Scientist: The target is a putative TetR family transcriptional regulator from Erythrobacteraceae.

Target sequence: MTKTEALPRRESNKAKNRAAILEAALAKFGEKSVNTTTMDEIAEQAKISRATLFNYFPSKADIVGAIIEQMDDGFIAQMDRFAGFDLPVGPRVEEFFRAHARDLETRWCRFRPMVGITVQGWDEEVGAKRIQRLNAAFMRLVHDAPEGERLALAEVLTGTYVGIVHNWRYESGYALEDRLAAAARLVTKSL

Starting minibinder: SAFADPRRYALSAIRLGIEHPEDPDAIRLAVFAIERLAEIGEADSEEEERFYSRLRSLARDASRILREGAEEGDEAEATERVVALFVEELRELS

Predicted starting complex, target first:
Amino acid sequence: MTKTEALPRRESNKAKNRAAILEAALAKFGEKSVNTTTMDEIAEQAKISRATLFNYFPSKADIVGAIIEQMDDGFIAQMDRFAGFDLPVGPRVEEFFRAHARDLETRWCRFRPMVGITVQGWDEEVGAKRIQRLNAAFMRLVHDAPEGERLALAEVLTGTYVGIVHNWRYESGYALEDRLAAAARLVTKSL
Amino acid sequence: SAFADPRRYALSAIRLGIEHPEDPDAIRLAVFAIERLAEIGEADSEEEERFYSRLRSLARDASRILREGAEEGDEAEATERVVALFVEELRELS
């Protein structure tokens, strides 16, 4: 019967509480800002005690880091799916950017406050690991690009993505899908 | 055209949906790919017109099933129905 059992109840409740904390934090960050939101406000929103919140996350910086990791996980999963599509590199990157832009505008719109934010309390090592992880994912997306150009292309794509979603974060009515698609075409033009 | 080999792309999108029937995100991405092909593909022959016509129908039906499943709380069943459409379409395109 082990195959049909869910996670143990203790672990299932822990995962539910962790997810509820992250969603509560996202809601408060969208309502106010990361800087002005307090741990007490997050705990109240998540309907848990302050002590319980600190057992899951010692600081607001830890919560922000976990949210960014969740956002990056979804981003990378999409790239890995598109890496398997039977498309040349240029069109593959463009179509991935369009699909991702639509998710940012719809089912991932709650992550908008996190885009382009400098995380107070992040050290240099955490930032470096994140960049390495994103570059590696773009390397897989463009796996069939010329070997001598693949790393540079991945790094340019990472920077391009970060720059364009930063514009989207701060401009109402920004045409994210079209702008990401155009950037993809520009960056991959000579391939 | 924007897609050098639209049949190969369509097949890879359909295979993604069939091979990951438990992954709603994979299903959504497969439907997205087929919608894009159907929207911007250009037919140069009667055979290609039939191909794009089939893709438009598939995209329309799959999107409707997923939307209705979300509205009615039957998302798992909707995903299974879309996978069934993909299996049938793979047969027709092969």

Colleague: Every structure and outcome here is a prediction, with no measured affinity behind it.

Scientist: What do the binder mutations L16K and R36Q do?

Colleague: L16, in helix 1, rests against target R81 and F85. R36, in helix 2, touches target R98 and forms a salt bridge with E95. The pair is predicted to diminish binding sharply, and no reliable pose emerges. Losing either the hydrophobic contact or the salt bridge could be responsible.

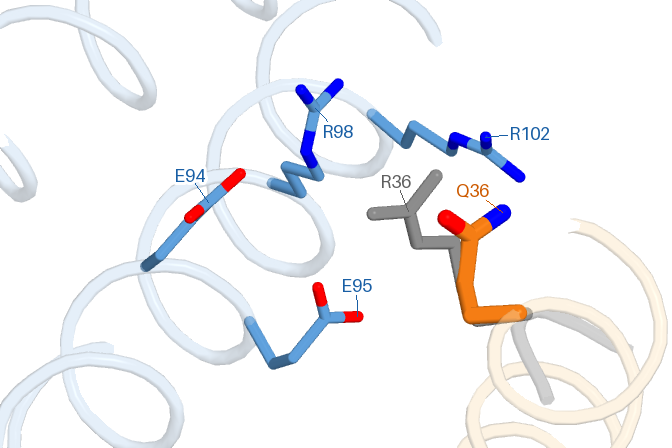
R36Q is overlaid on the earlier pose, with the old side chain gray, the new one orange, and target E94, E95, R98 and R102 blue. These views use one predicted model apiece and draw its polar contacts as dashes; a bond that most other predictions lack is treated as absent in the text.

Scientist: How about H20S with A33V?

Colleague: Loop residue H20 hydrogen-bonds to target R81, while A33 in helix 2 touches target F85. This variant is predicted to improve binding and becomes the template. S20 makes no lasting contact, V33 still meets F85, and binder S12 loses its hold on target D86. These contacts don't explain the gain.

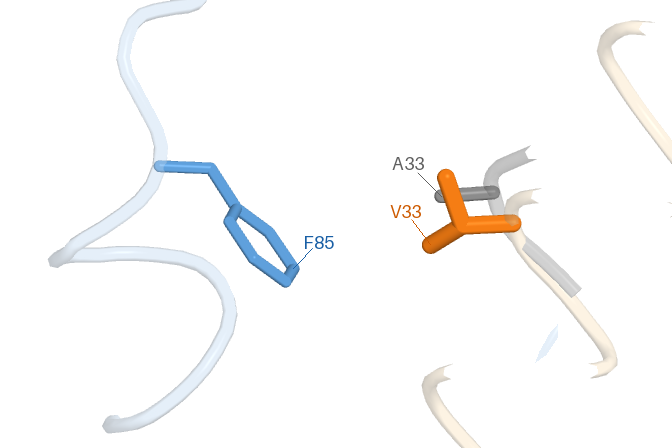
A33V is shown beside target F85.

Scientist: And E22A with R28A?

Colleague: Loop residue E22 has no stable partner, and R28 in helix 2 lies against target R107 despite their like charges. By the model, the variant is far less likely to bind. The binder shifts, leaving A28 grazing target E95 and R102. Arginine's long side chain may provide packing that outweighs the repulsion, though E22A could also matter.

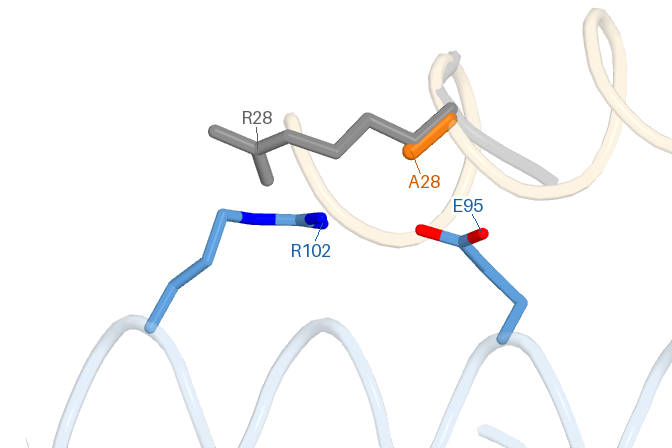
R28A appears near target E95 and R102, with the old binder overlaid on the new pose.

Scientist: What happens with E22R and D23E?

Colleague: E22 is free of the target, but its loop neighbor D23 forms a salt bridge with target R81. The mutations are expected to reduce affinity greatly. The binder docks differently, with R22 unengaged and E23 just brushing target F85. The loop's charge or the acid's reach may help set the pose.

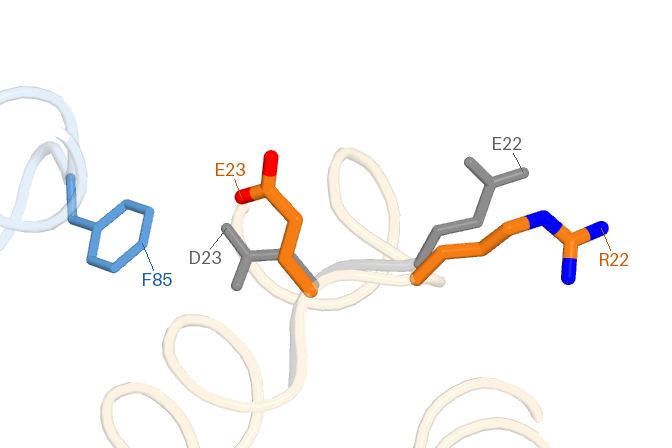
D23E and E22R are shown with target F85, with the old binder overlaid on the new pose.

Scientist: What about R28K and F32G?

Colleague: R28 leans on target R107, and F32 in helix 2 nestles among target F82, R98, A99 and R102. This variant is far inferior by the score and has no dependable pose. Glycine removes the ring and tends to destabilize helices, making it the likelier cause, but the pair doesn't isolate it.

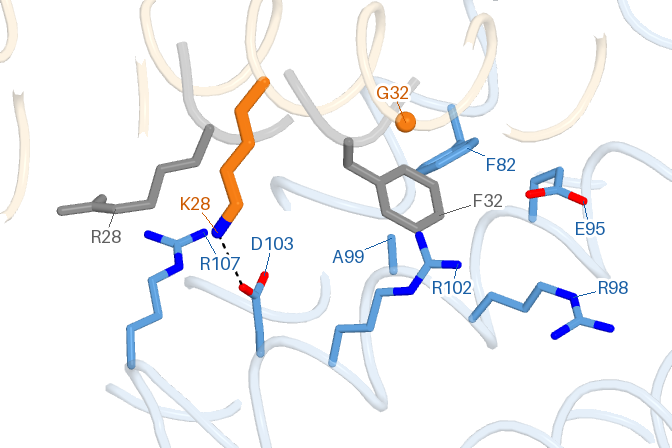
F32G and R28K are drawn with target residues including F82, R98, R102 and R107.

Scientist: And F32L alone?

Colleague: It replaces the same ring between target F82, R98, A99 and R102, and is predicted to impair binding severely. L32 only skims target D103. Hydrophobicity alone seems insufficient here: the site probably needs a broad, flat ring against its phenylalanine and arginine side chains.

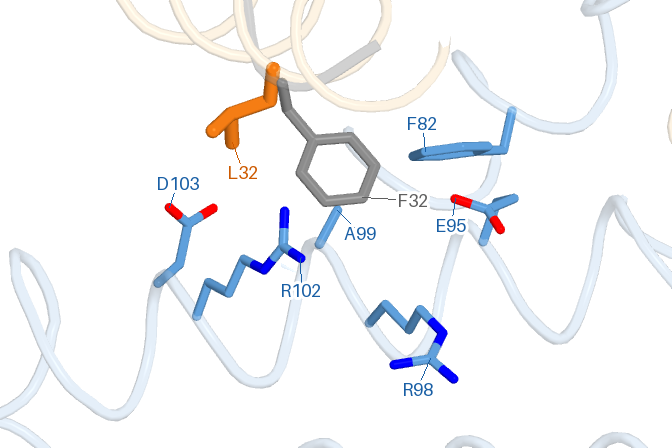
F32L is shown with target F82, E95, R98, A99, R102 and D103.

Scientist: How do R8Y and L29Q fare?

Colleague: R8 in helix 1 forms a salt bridge with target D86, and L29 in helix 2 contacts target R81, F82 and F85. A large loss of affinity is expected. Y8 hydrogen-bonds to D86, while Q29 keeps leucine's neighbors and adds target Q78. The lost charge pair is a plausible cause, although binder Y9 and S12 also leave F85.

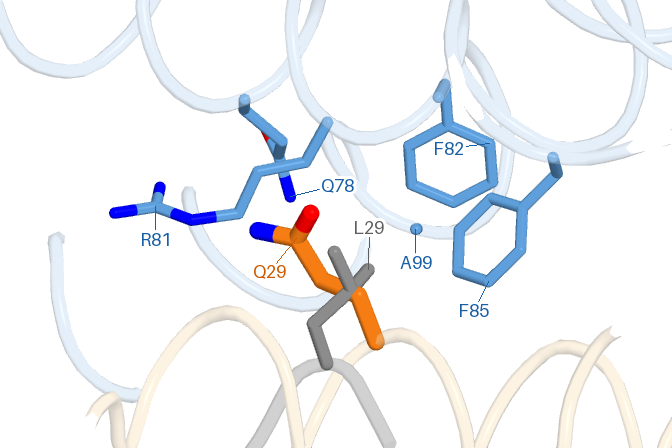
L29Q sits among target Q78, R81, F82, F85 and A99.

Scientist: What of A26W with F32E?

Colleague: A26 in helix 2 hardly reaches target R81, while F32 occupies its site beside target F82. The pair is predicted to diminish binding greatly. In a shifted pose, W26 meets target R81 and F85, and E32 forms a salt bridge with target R102. These gains apparently cannot replace the ring's packing, consistent with F32L.

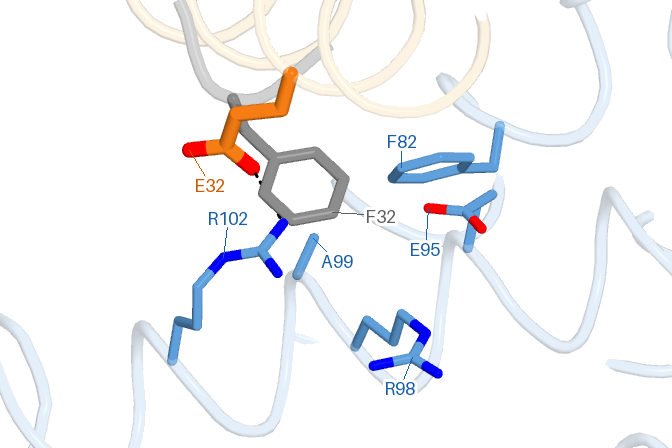
F32E appears with target F82, E95, R98, A99 and R102.

Scientist: What does L29D do?

Colleague: L29 lies against target R81, F82 and F85. Aspartate is predicted to boost binding, so this becomes the template. D29 keeps touching both rings, hydrogen-bonds to target Q78 and takes over the R81 salt bridge from binder D23. That pairing probably outweighs repulsion from nearby target D103, and neither leucine nor glutamine offers the charge for it.

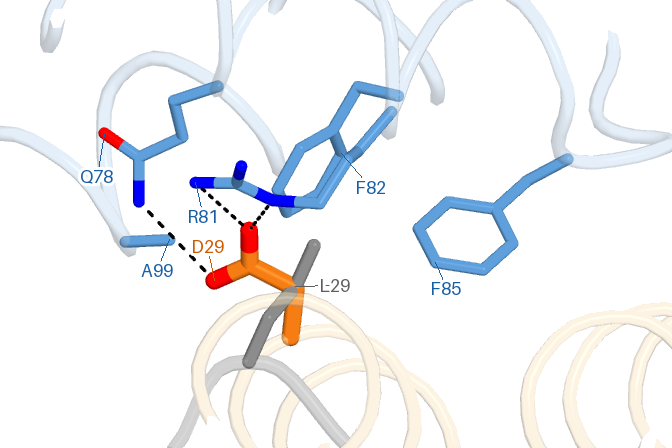
L29D is shown among target Q78, R81, F82, F85 and A99.

Scientist: And I14L with V33A?

Colleague: I14 in helix 1 has no persistent target contact, and V33 touches target F82 and F85. The variant is superior by the score, and both mutations enter the template. L14 stays off the interface and A33 keeps only F85, while binder Y9 and S12 regain F85 and L16 meets target R81. Alanine may let helix 1 settle closer, or leucine may adjust the binder's own packing. Since valine arrived in a favorable pair too, neither residue at 33 is clearly preferred.

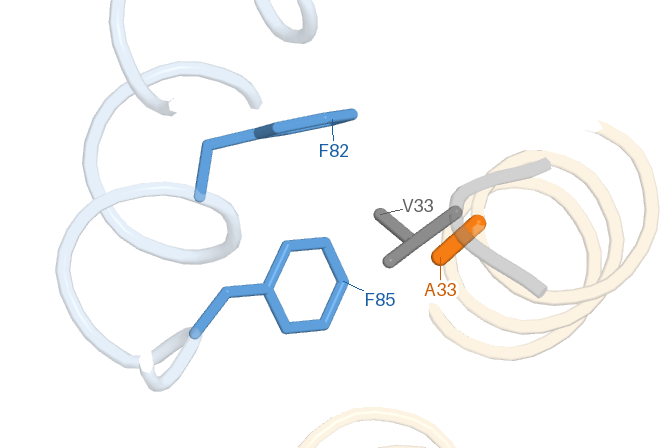
V33A is drawn beside target F82 and F85.

Scientist: How about A13D and D25Y?

Colleague: A13 in helix 1 lightly touches target F85, and D25 in helix 2 forms a salt bridge with target R107. Binding is much less likely, by the model. The pose shifts, and Y25 rests on R107 without a charge pair. D13 contacts F85 and hydrogen-bonds to the backbone of target D86, but sits near its negative side chain. Either that repulsion or the lost bridge could be costly.

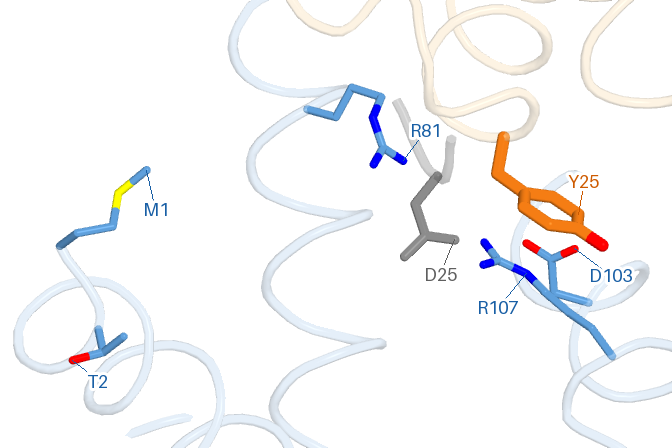
D25Y appears with target residues including R81, D103 and R107.

Scientist: What comes of P24S with A26E?

Colleague: P24, early in helix 2, has no regular target partner, and A26 only grazes target R81. The pair is expected to reduce affinity. S24 remains unengaged, while E26 lies against R81 without a salt bridge and binder L16 loses that arginine. Crowding around R81 is one possible reason, and losing proline's rigidity is another.

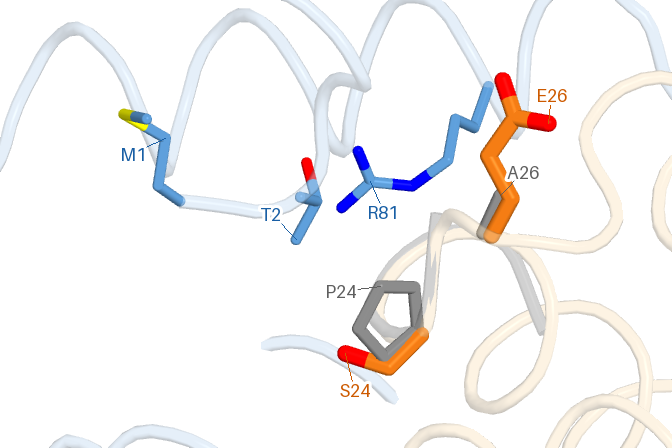
A26E and P24S are shown with target M1, T2 and R81.

Scientist: And A26R with R36N?

Colleague: A26 sits at the edge of target R81, while R36 pairs with target E95 and lies along R98. These mutations are predicted to impair binding severely, leaving no trustworthy pose. Asparagine lacks the charge and reach for the E95 bridge, and R26 may repel R81. Both variants that replace R36 lose a reliable pose, though each carries another mutation.

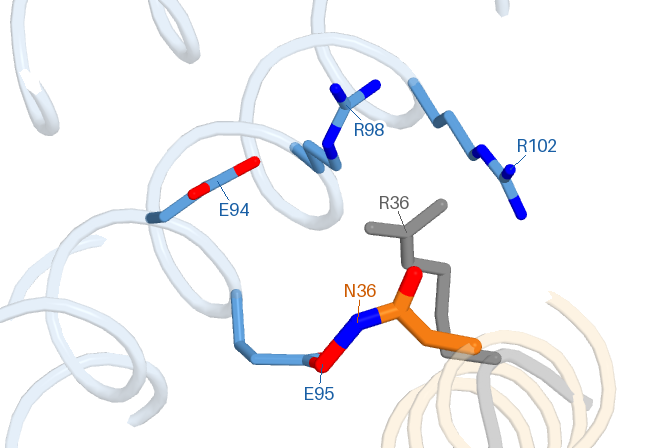
R36N is drawn with target E94, E95, R98 and R102.

Scientist: What does F3K change?

Colleague: F3, in the binder's N-terminal loop, touches target L87 and E95. Predicted binding is about the same, so the template stays. K3 scarcely reaches target P88, but binder A2 now contacts that proline and Y9 hydrogen-bonds to E95, which may compensate for the missing ring.

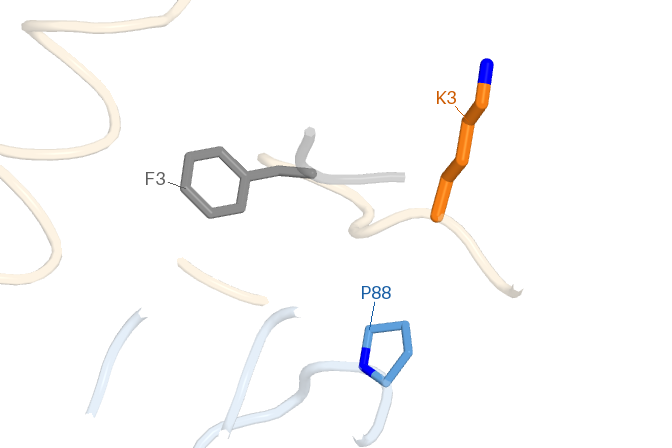
F3K appears near target P88, with the old binder overlaid on the new pose.

Scientist: And E22D with P24Q?

Colleague: Neither E22 nor P24 holds onto the target. Expected affinity is essentially unchanged, and the template is kept. The new residues also stay clear, and D22 preserves the negative charge. Proline thus seems dispensable, which points toward A26E in the earlier pair, although serine and glutamine need not behave alike.

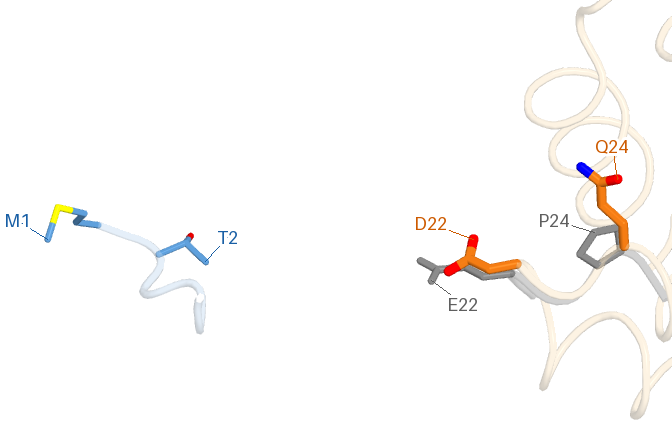
P24Q and E22D are shown with target M1 and T2.

Scientist: Which design is best overall?

Colleague: The template carrying I14L, H20S and L29D, with alanine restored at 33. It has a confidently modelled interface and is predicted to bind far better than the starting design.

Its sequence: SAFADPRRYALSALRLGIESPEDPDAIRDAVFAIERLAEIGEADSEEEERFYSRLRSLARDASRILREGAEEGDEAEATERVVALFVEELRELS

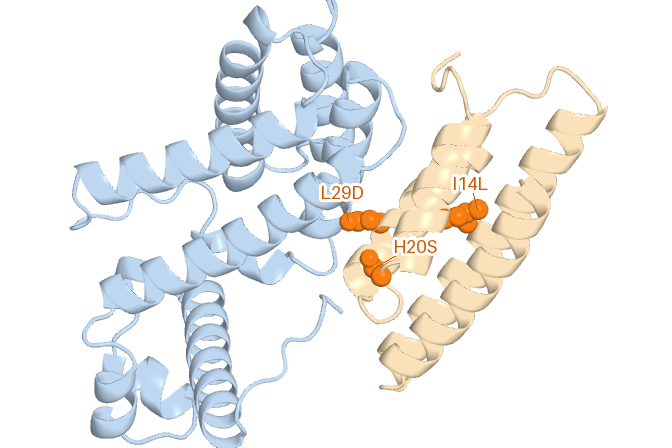
The final complex shows the target in pale blue and the binder in pale orange, with side chains that differ from the start as orange spheres.

Scientist: So what does this target want from a binder?

Colleague: The predictions favor a hydrophobic center bordered by charge pairs. The clearest evidence comes from single mutations: phenylalanine at binder position 32, against target F82, R98, A99 and R102, and aspartate at 29, engaging target Q78 and R81. Binder Y9, S12, L16 and a small residue at 33 cover target F85.

Paired mutations suggest, less firmly, keeping the salt bridges from binder R8, D25 and R36 to target D86, R107 and E95 respectively, along with the packing of binder R28. Binder positions 3, 22 and 24 tolerate some change, though 22 may need to stay acidic. Above all, the predictions argue against removing the ring at 32, and more tentatively against charges at 13 or 16 and large or charged side chains at 26.